The target is a DUF4258 domain-containing protein from Cyanophyceae.

Target sequence: MPEIIWTSYLRYRATQRGFDLDLIENILRFSSERYYDVETDRAIAVGKHGEQLVLIPYEQSDNTITPITIHATTRQQIRFRLKTGRLIPNV

Starting minibinder: MLKKIKEAIEKYIKKNKDFKLSEILFLMSIEERAEFFRKHFPEFKVEESKEIKGIFYFEDEEGNREAFSSDELIDLVDQVAEKLQ

Predicted structure:
């Protein structure tokens, strides 16, 4: 199982926006919805944080996952980013 | 800081009748978005993070500083515009 690297920035962001690190970890490990963001060159995981949809850019190496940030999103905003080519499905 | 930024965005959209601002910002580069916020919201000092691409720091006149992602700000603009219509 990959190790999650919790940066001080991600912890600050989670506290500031009220996100639970355990739920973030669950999304990073188990969500089937993945993209590549051509603007930032980062992998993206999308999942539910309770009833809220969240988007989590992350970096991955051999045995680590490092979430970079997190924010709430909507299906409409994801669809728009897919349509315009900003996000590409990433398996 | 979020409340102050929301109020500034609302004022800008109302003044300019720019209810599609989020789509305009989306078409910009990250650097162009930073310049847009710096130019049109002079009550904030806006800096791009040197460490994390796509993160902006907003500092108010009182020196309070808070990070926002570029996409978070675009989504916030969209939300404010939707409420005004």
């Amino acid at each position: 199982m990959p190790e999650i690297i919790w940066t001080s920035y991600l912890r600050y962001r989670a506290t500031q926006r009220g996100f639970d690190l355990d739920l973030i970890e669950n999304i990073l490990r188990f969500s089937s919805e993945r993209y590549y963001d051509v603007e930032t060159d980062r992998a993206i995981a999308v999942g539910k944080h309770g009833e809220q949809l969240v988007l989590i850019p992350y970096e991955q190496s051999d045995n680590t996952i490092t979430p970079i940030t997190i924010h709430a999103t909507t299906r409409q905003q994801i669809r728009f980013r897919l349509k315009t080519g900003r996000l590409i499905p990433n398996v | 800081m979020l409340k102050k930024i929301k109020e500034a965005i609302e004022k800008y959209i109302k003044k300019n009748k720019d209810f599609k601002l989020s789509e305009i910002l989306f078409l910009m580069s990250i650097e162009e978005r930073a310049e847009f916020f710096r130019k049109h919201f002079p009550e904030f000092k806006v800096e791009e993070s040197k460490e994390i691409k796509g993160i902006f720091y907003f500092e108010d006149e009182e020196g309070n500083r808070e990070a926002f992602s570029s996409d978070e700000l675009i989504d916030l603009v969209d939300q404010v515009a939707e409420k005004l219509q």

All structures and binding effects described here were computed, not measured.

## Design 1: I30M and D71E

Combining I30M with D71E scored far below the parent, here the starting minibinder. Binder Ile30 had rested against target Glu39, while binder Asp71 formed salt bridges with target Arg81 and Arg86, close to the acidic Asp37 and Glu39. A longer acid may fit poorly among these mixed charges, but the variant had no reliable bound model.

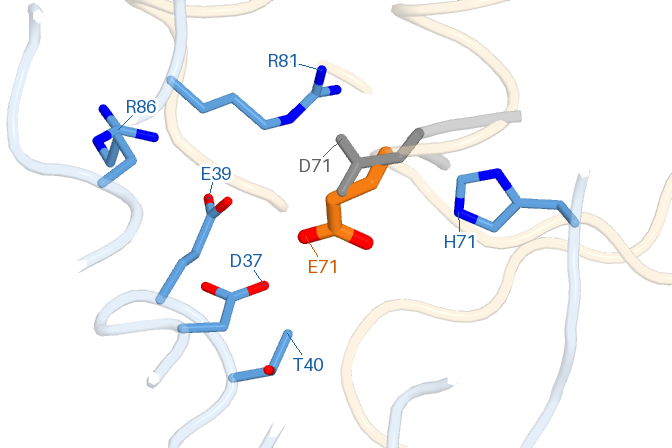
D71E, with the old side chain in gray, the new one in orange, and target residues including Asp37, Glu39, Arg81 and Arg86 in blue. Dashes in these pictures mark polar contacts in a single prediction; only those that persist from model to model count as bonds in the text.

## Design 2: I30W and R33K

With I30W and R33K, predicted binding was weaker. Both binder positions had engaged target Glu39, Ile30 through packing and Arg33 through a salt bridge. Tryptophan's bulk or lysine's different reach could have disturbed this, though the new complex was too uncertain to tell.

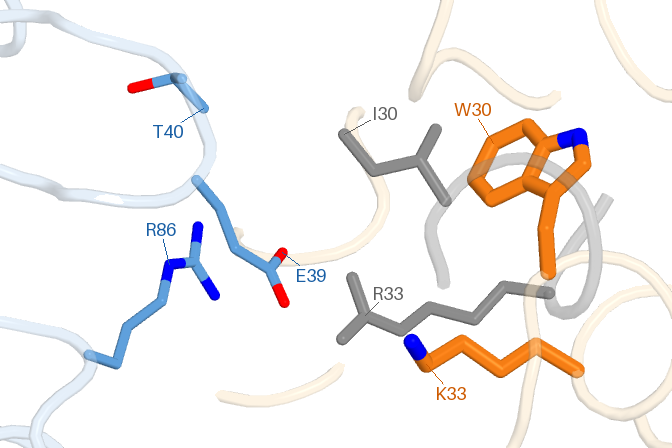
I30W and R33K beside target Glu39, Thr40 and Arg86.

## Design 3: R33H and F68Y

The R33H and F68Y pair was predicted to be deleterious. Histidine, short and mostly uncharged, would be a poor replacement in the salt bridge to target Glu39, and tyrosine added a hydroxyl to the ring that had lain against target Arg17. No dependable structure emerged to show which mattered.

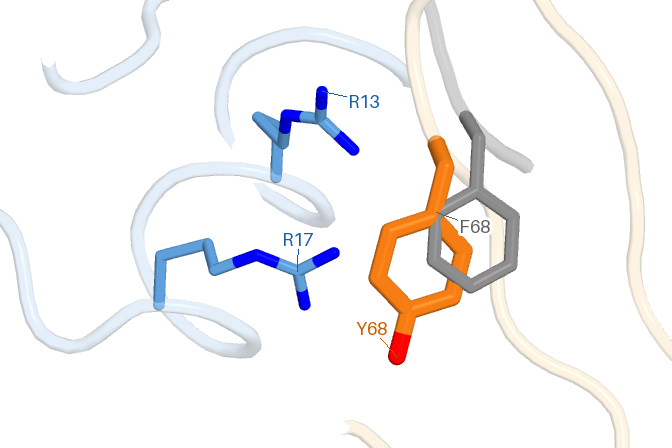
F68Y with target Arg13 and Arg17.

## Design 4: E66F and E72Y

E66F plus E72Y gave much lower predicted affinity. Binder Glu66 had hydrogen bonded to target Gln16 and paired with Arg17, while binder Glu72 bridged target Arg13 and Arg17. The variant could not be placed reliably, but losing both acids probably left these arginines short of charged partners.

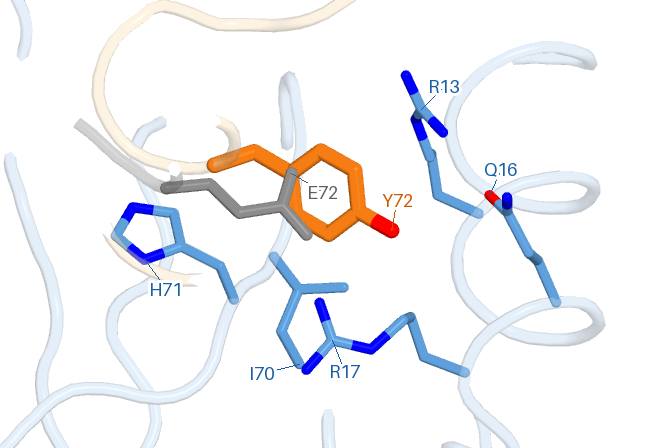
E72Y near target Arg13, Gln16, Arg17 and His71.

## Design 5: F26D and D71N

Together, F26D and D71N were predicted to be neutral, and the parent was kept. Binder Phe26 had nestled against target Phe80, Arg81, Thr84 and Arg86; aspartate retained the Phe80 contact and formed salt bridges with both arginines. Binder Asn71 gave up that position's salt bridges but hydrogen bonded to target Asp37 and Arg86, while binder Ile55 lost touch with target Tyr9. The negative charge had effectively moved, so gains and losses may have cancelled.

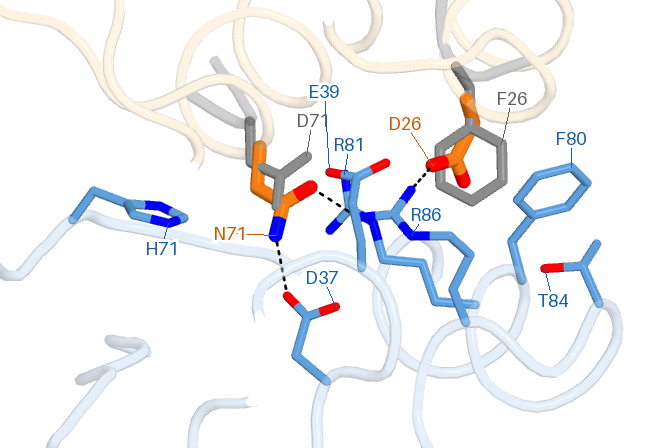
F26D and D71N among target Asp37, Phe80, Arg81, Thr84 and Arg86.

## Design 6: E72Q and D75S

Introducing E72Q and D75S was predicted to be highly damaging. Binder Glu72 had paired with target Arg13 and Arg17, and binder Asp75 with target Arg81. Both replacements were polar but uncharged, suggesting that hydrogen bonding alone was insufficient, although the new contacts could not be established.

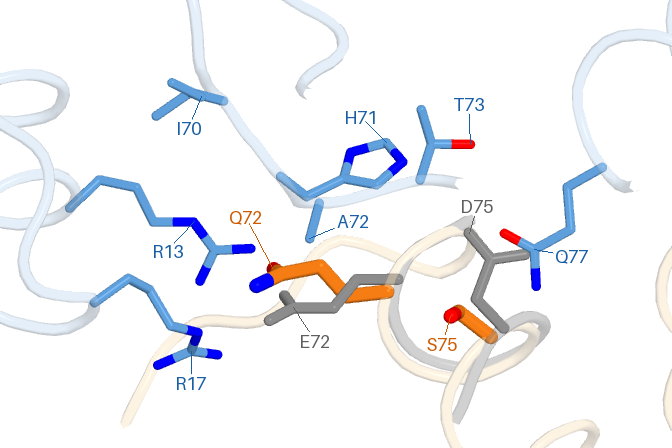
E72Q and D75S, with the variant laid onto the parent's pose, near target Arg13, Arg17, His71 and Gln77.

## Design 7: F26K and D75L

The design carrying F26K and D75L scored below the parent. Lysine put a positive charge where binder Phe26 had met target Arg81 and Arg86, and leucine removed an acidic partner of Arg81. Poorer charge matching is plausible, but there was no trustworthy model to confirm it.

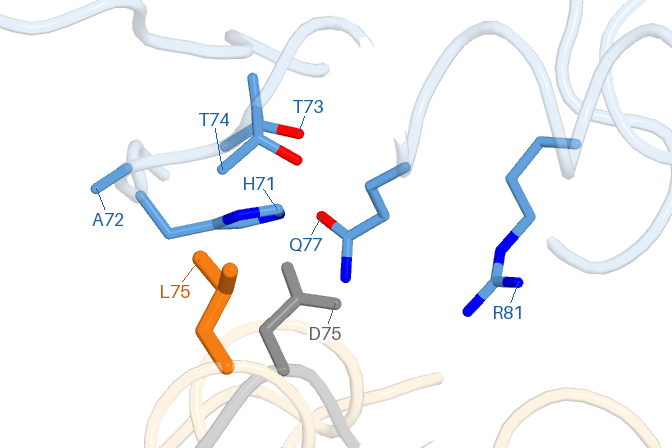
D75L alongside target His71, Thr73, Gln77 and Arg81.

## Design 8: I55L and D75A

After I55L and D75A, predicted binding was far weaker. Leucine reshaped a side chain that had touched target Tyr9, and alanine could not reproduce the salt bridge from binder Asp75 to target Arg81. The binding mode was unresolved. Every design lacking Asp75 had fared worse, though always with a second substitution.

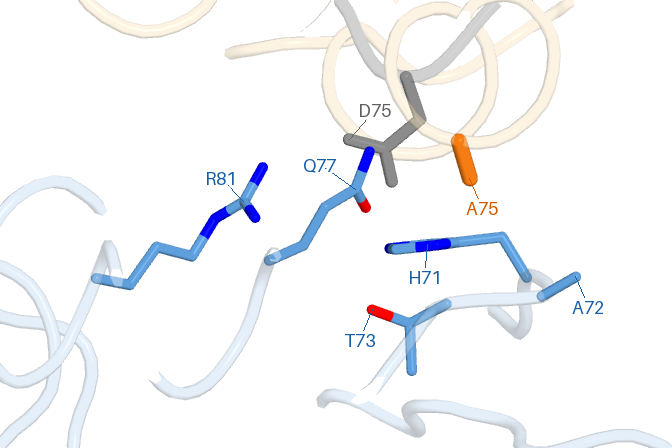
D75A with target His71, Thr73, Gln77 and Arg81.

## Design 9: M28N and I55W

M28N and I55W were predicted to be tolerated, with no clear gain, and were not carried forward. Binder residue 28 only grazed the target in either form. Binder Trp55 kept isoleucine's contact with target Tyr9 and also reached Arg13 and Thr69. Elsewhere, binder Asp75 gained target His71 and Thr73, but binder Phe26 lost target Arg81, Thr84 and Arg86, perhaps offsetting the added contacts.

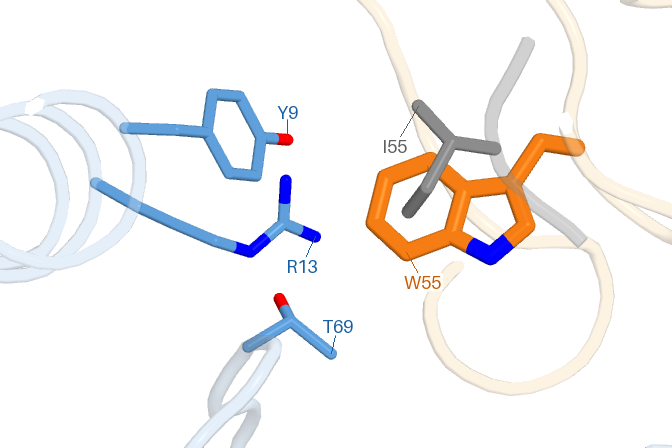
I55W beside target Tyr9, Arg13 and Thr69.

## Design 10: E66Y and I74Y

Pairing E66Y with I74Y was predicted to be strongly deleterious. Binder Glu66 had formed a salt bridge with target Arg17, whereas binder Ile74 had merely brushed target Arg81. Either lost charge or added bulk could be responsible; the modelled placement was too doubtful to say.

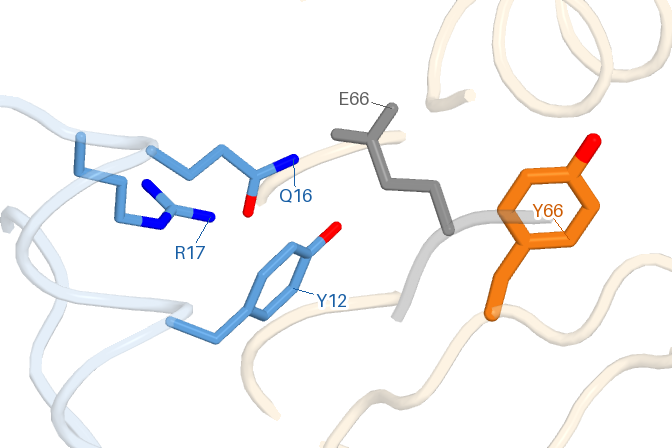
E66Y near target Tyr12, Gln16 and Arg17.

## Design 11: I5L and A67D

I5L with A67D scored far above the parent, and both were carried forward. Binder position 5, in the first helix, had no persistent target contact before or after. Ala67, on the binder's third strand, had touched target Tyr9 and made a backbone hydrogen bond to Arg13.

Asp67 kept those contacts and added hydrogen bonds to target Tyr9 and Tyr12, a salt bridge with Arg13 and a backbone hydrogen bond to Arg17. A carboxylate suits this cluster of hydrogen bond donors and positive charge, making A67D the likelier cause, although it was never tested alone.

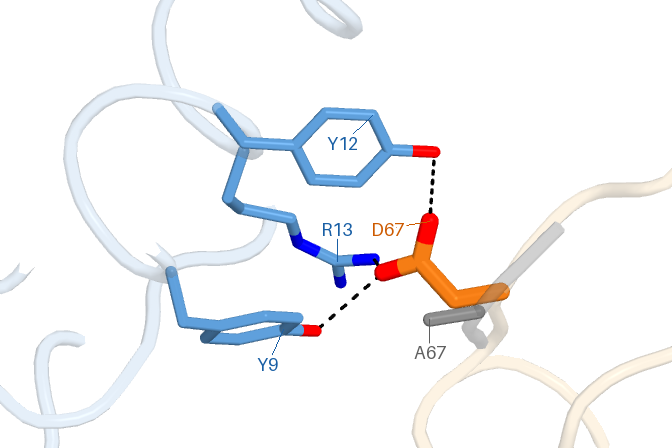
A67D with target Tyr9, Tyr12 and Arg13.

## Design 12: D67V and S69Y

Adding D67V and S69Y made predicted affinity much lower than the new parent's. Of the network around binder Asp67, valine preserved only the backbone hydrogen bond to target Arg13. Binder Ser69 had scarcely met the target, and tyrosine's new packing against target Pro57 and Thr69 apparently could not compensate.

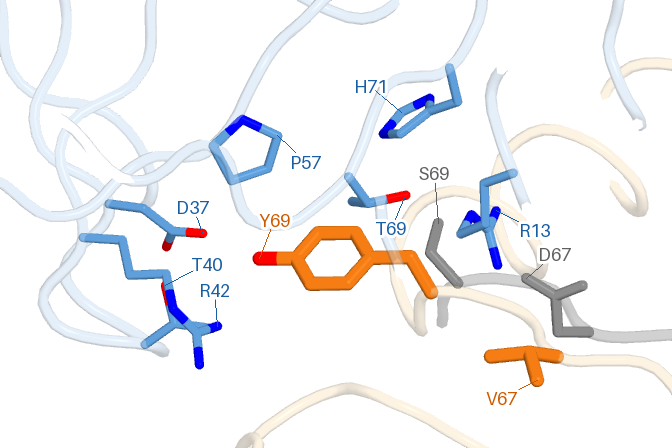
D67V and S69Y near target Arg13, Pro57, Thr69 and His71.

## Design 13: F68I and E72D

The combination of F68I and E72D was predicted to be very damaging. Binder residue 68 remained marginal to the interface, but the binder shifted. Its Asp72 kept the salt bridge to target Arg13 while exchanging Arg17 and His71 for Tyr9 and Thr69, and binder Arg33 lost its bridge to target Glu39. Since charge was preserved, glutamate's reach may matter, though removing the neighbouring aromatic ring could also have caused the movement.

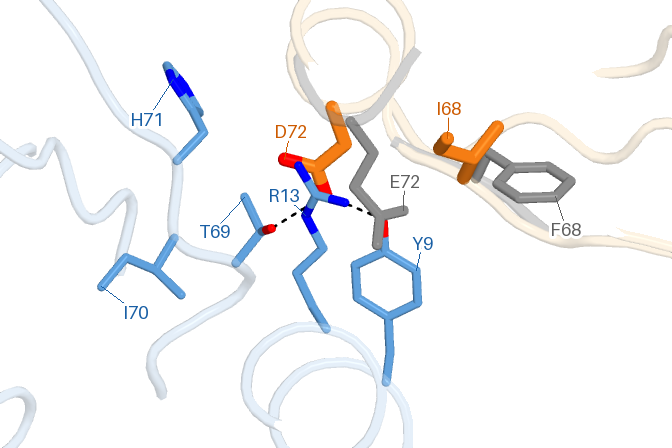
F68I and E72D, with the parent laid onto the new pose, near target Tyr9, Arg13, Thr69 and His71.

## Design 14: F26D and D67A

For F26D with D67A, predicted binding was weaker. Binder Asp26 again traded some packing for salt bridges with target Arg81 and Arg86. Binder Ala67 lost the hydrogen bonds to target Tyr9 and Tyr12 and the salt bridge to Arg13. As F26D had been part of a neutral pair in design 5, D67A was the more probable cause.

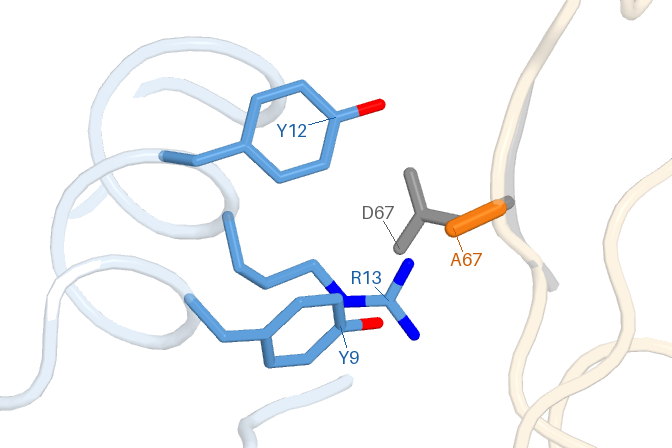
D67A beside target Tyr9, Tyr12 and Arg13.

## Design 15: F26Y and D67A

F26Y with D67A scored far below the parent. Binder Ala67 again lacked aspartate's polar side-chain contacts, and this time also lost the backbone hydrogen bond to target Arg17. Binder Tyr26 gained a hydrogen bond to target Thr84 but no longer touched Arg81. These differences may explain the larger drop than in design 14.

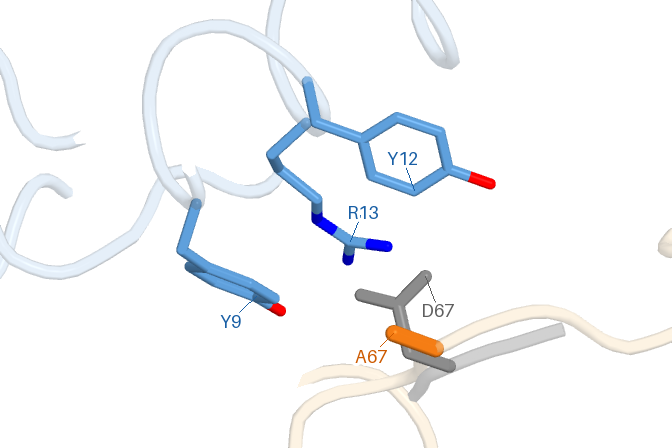
D67A shown with target Tyr9, Tyr12 and Arg13.

## Design 16: K6I and F26L

K6I and F26L were predicted to be advantageous together, and both were kept. Binder position 6 made no lasting target contact with either residue. Binder Leu26 held on to target Phe80, Arg81 and Arg86 but released Thr84. Meanwhile, binder Glu23 came against target Phe80, and binder Asp75 gained hydrogen bonds to target His71 and Thr73. The smaller leucine may have let the helices settle better, although K6I could also have contributed.

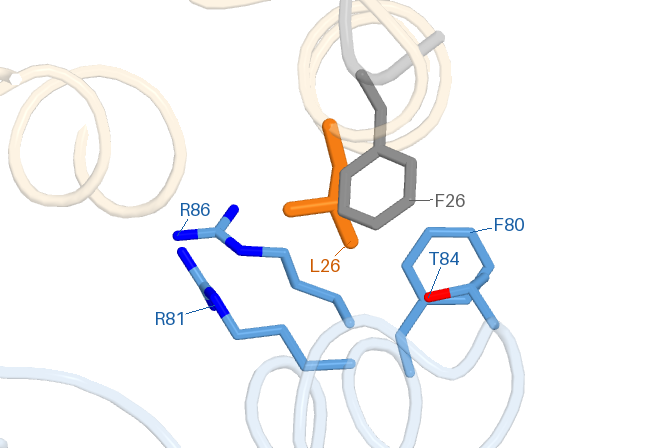
F26L among target Phe80, Arg81, Thr84 and Arg86.

## What the predictions favor

Design 16 was the best overall, scoring far above the start with I5L, K6I, F26L and A67D.

Final sequence: MLKKLIEAIEKYIKKNKDFKLSEILLLMSIEERAEFFRKHFPEFKVEESKEIKGIFYFEDEEGNREDFSSDELIDLVDQVAEKLQ

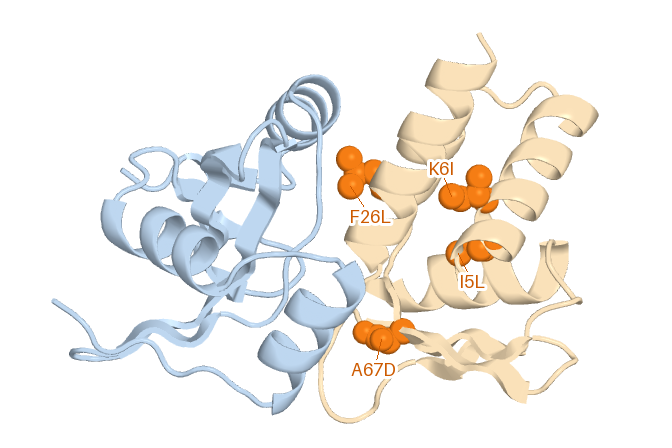
The whole final complex, with the target in pale blue, the binder in pale orange and side chains that differ from the start as orange spheres.

The predictions favor acids facing the target's arginines. Binder Glu66, Asp67 and Glu72 served target Arg13 and Arg17, with Asp67 also accepting hydrogen bonds from target Tyr9 and Tyr12. Binder Asp71 and Asp75 served the target's Arg81 and Arg86 patch, while binder Arg33 paired with target Glu39.

Around these charges, the favored design used aliphatic packing: binder Leu26 against target Phe80, binder Ile30 against target Glu39, and binder Ile52 and Ile55 against target Tyr9. Position 26 appeared fairly adaptable, though designs with lysine or tyrosine there scored lower.

The predictions argue against removing interface acids without supplying the charge nearby, or assuming that aspartate and glutamate are interchangeable. Extra aromatic bulk brought no predicted gain either. Because substitutions always came in pairs, these preferences for individual positions remain inferences.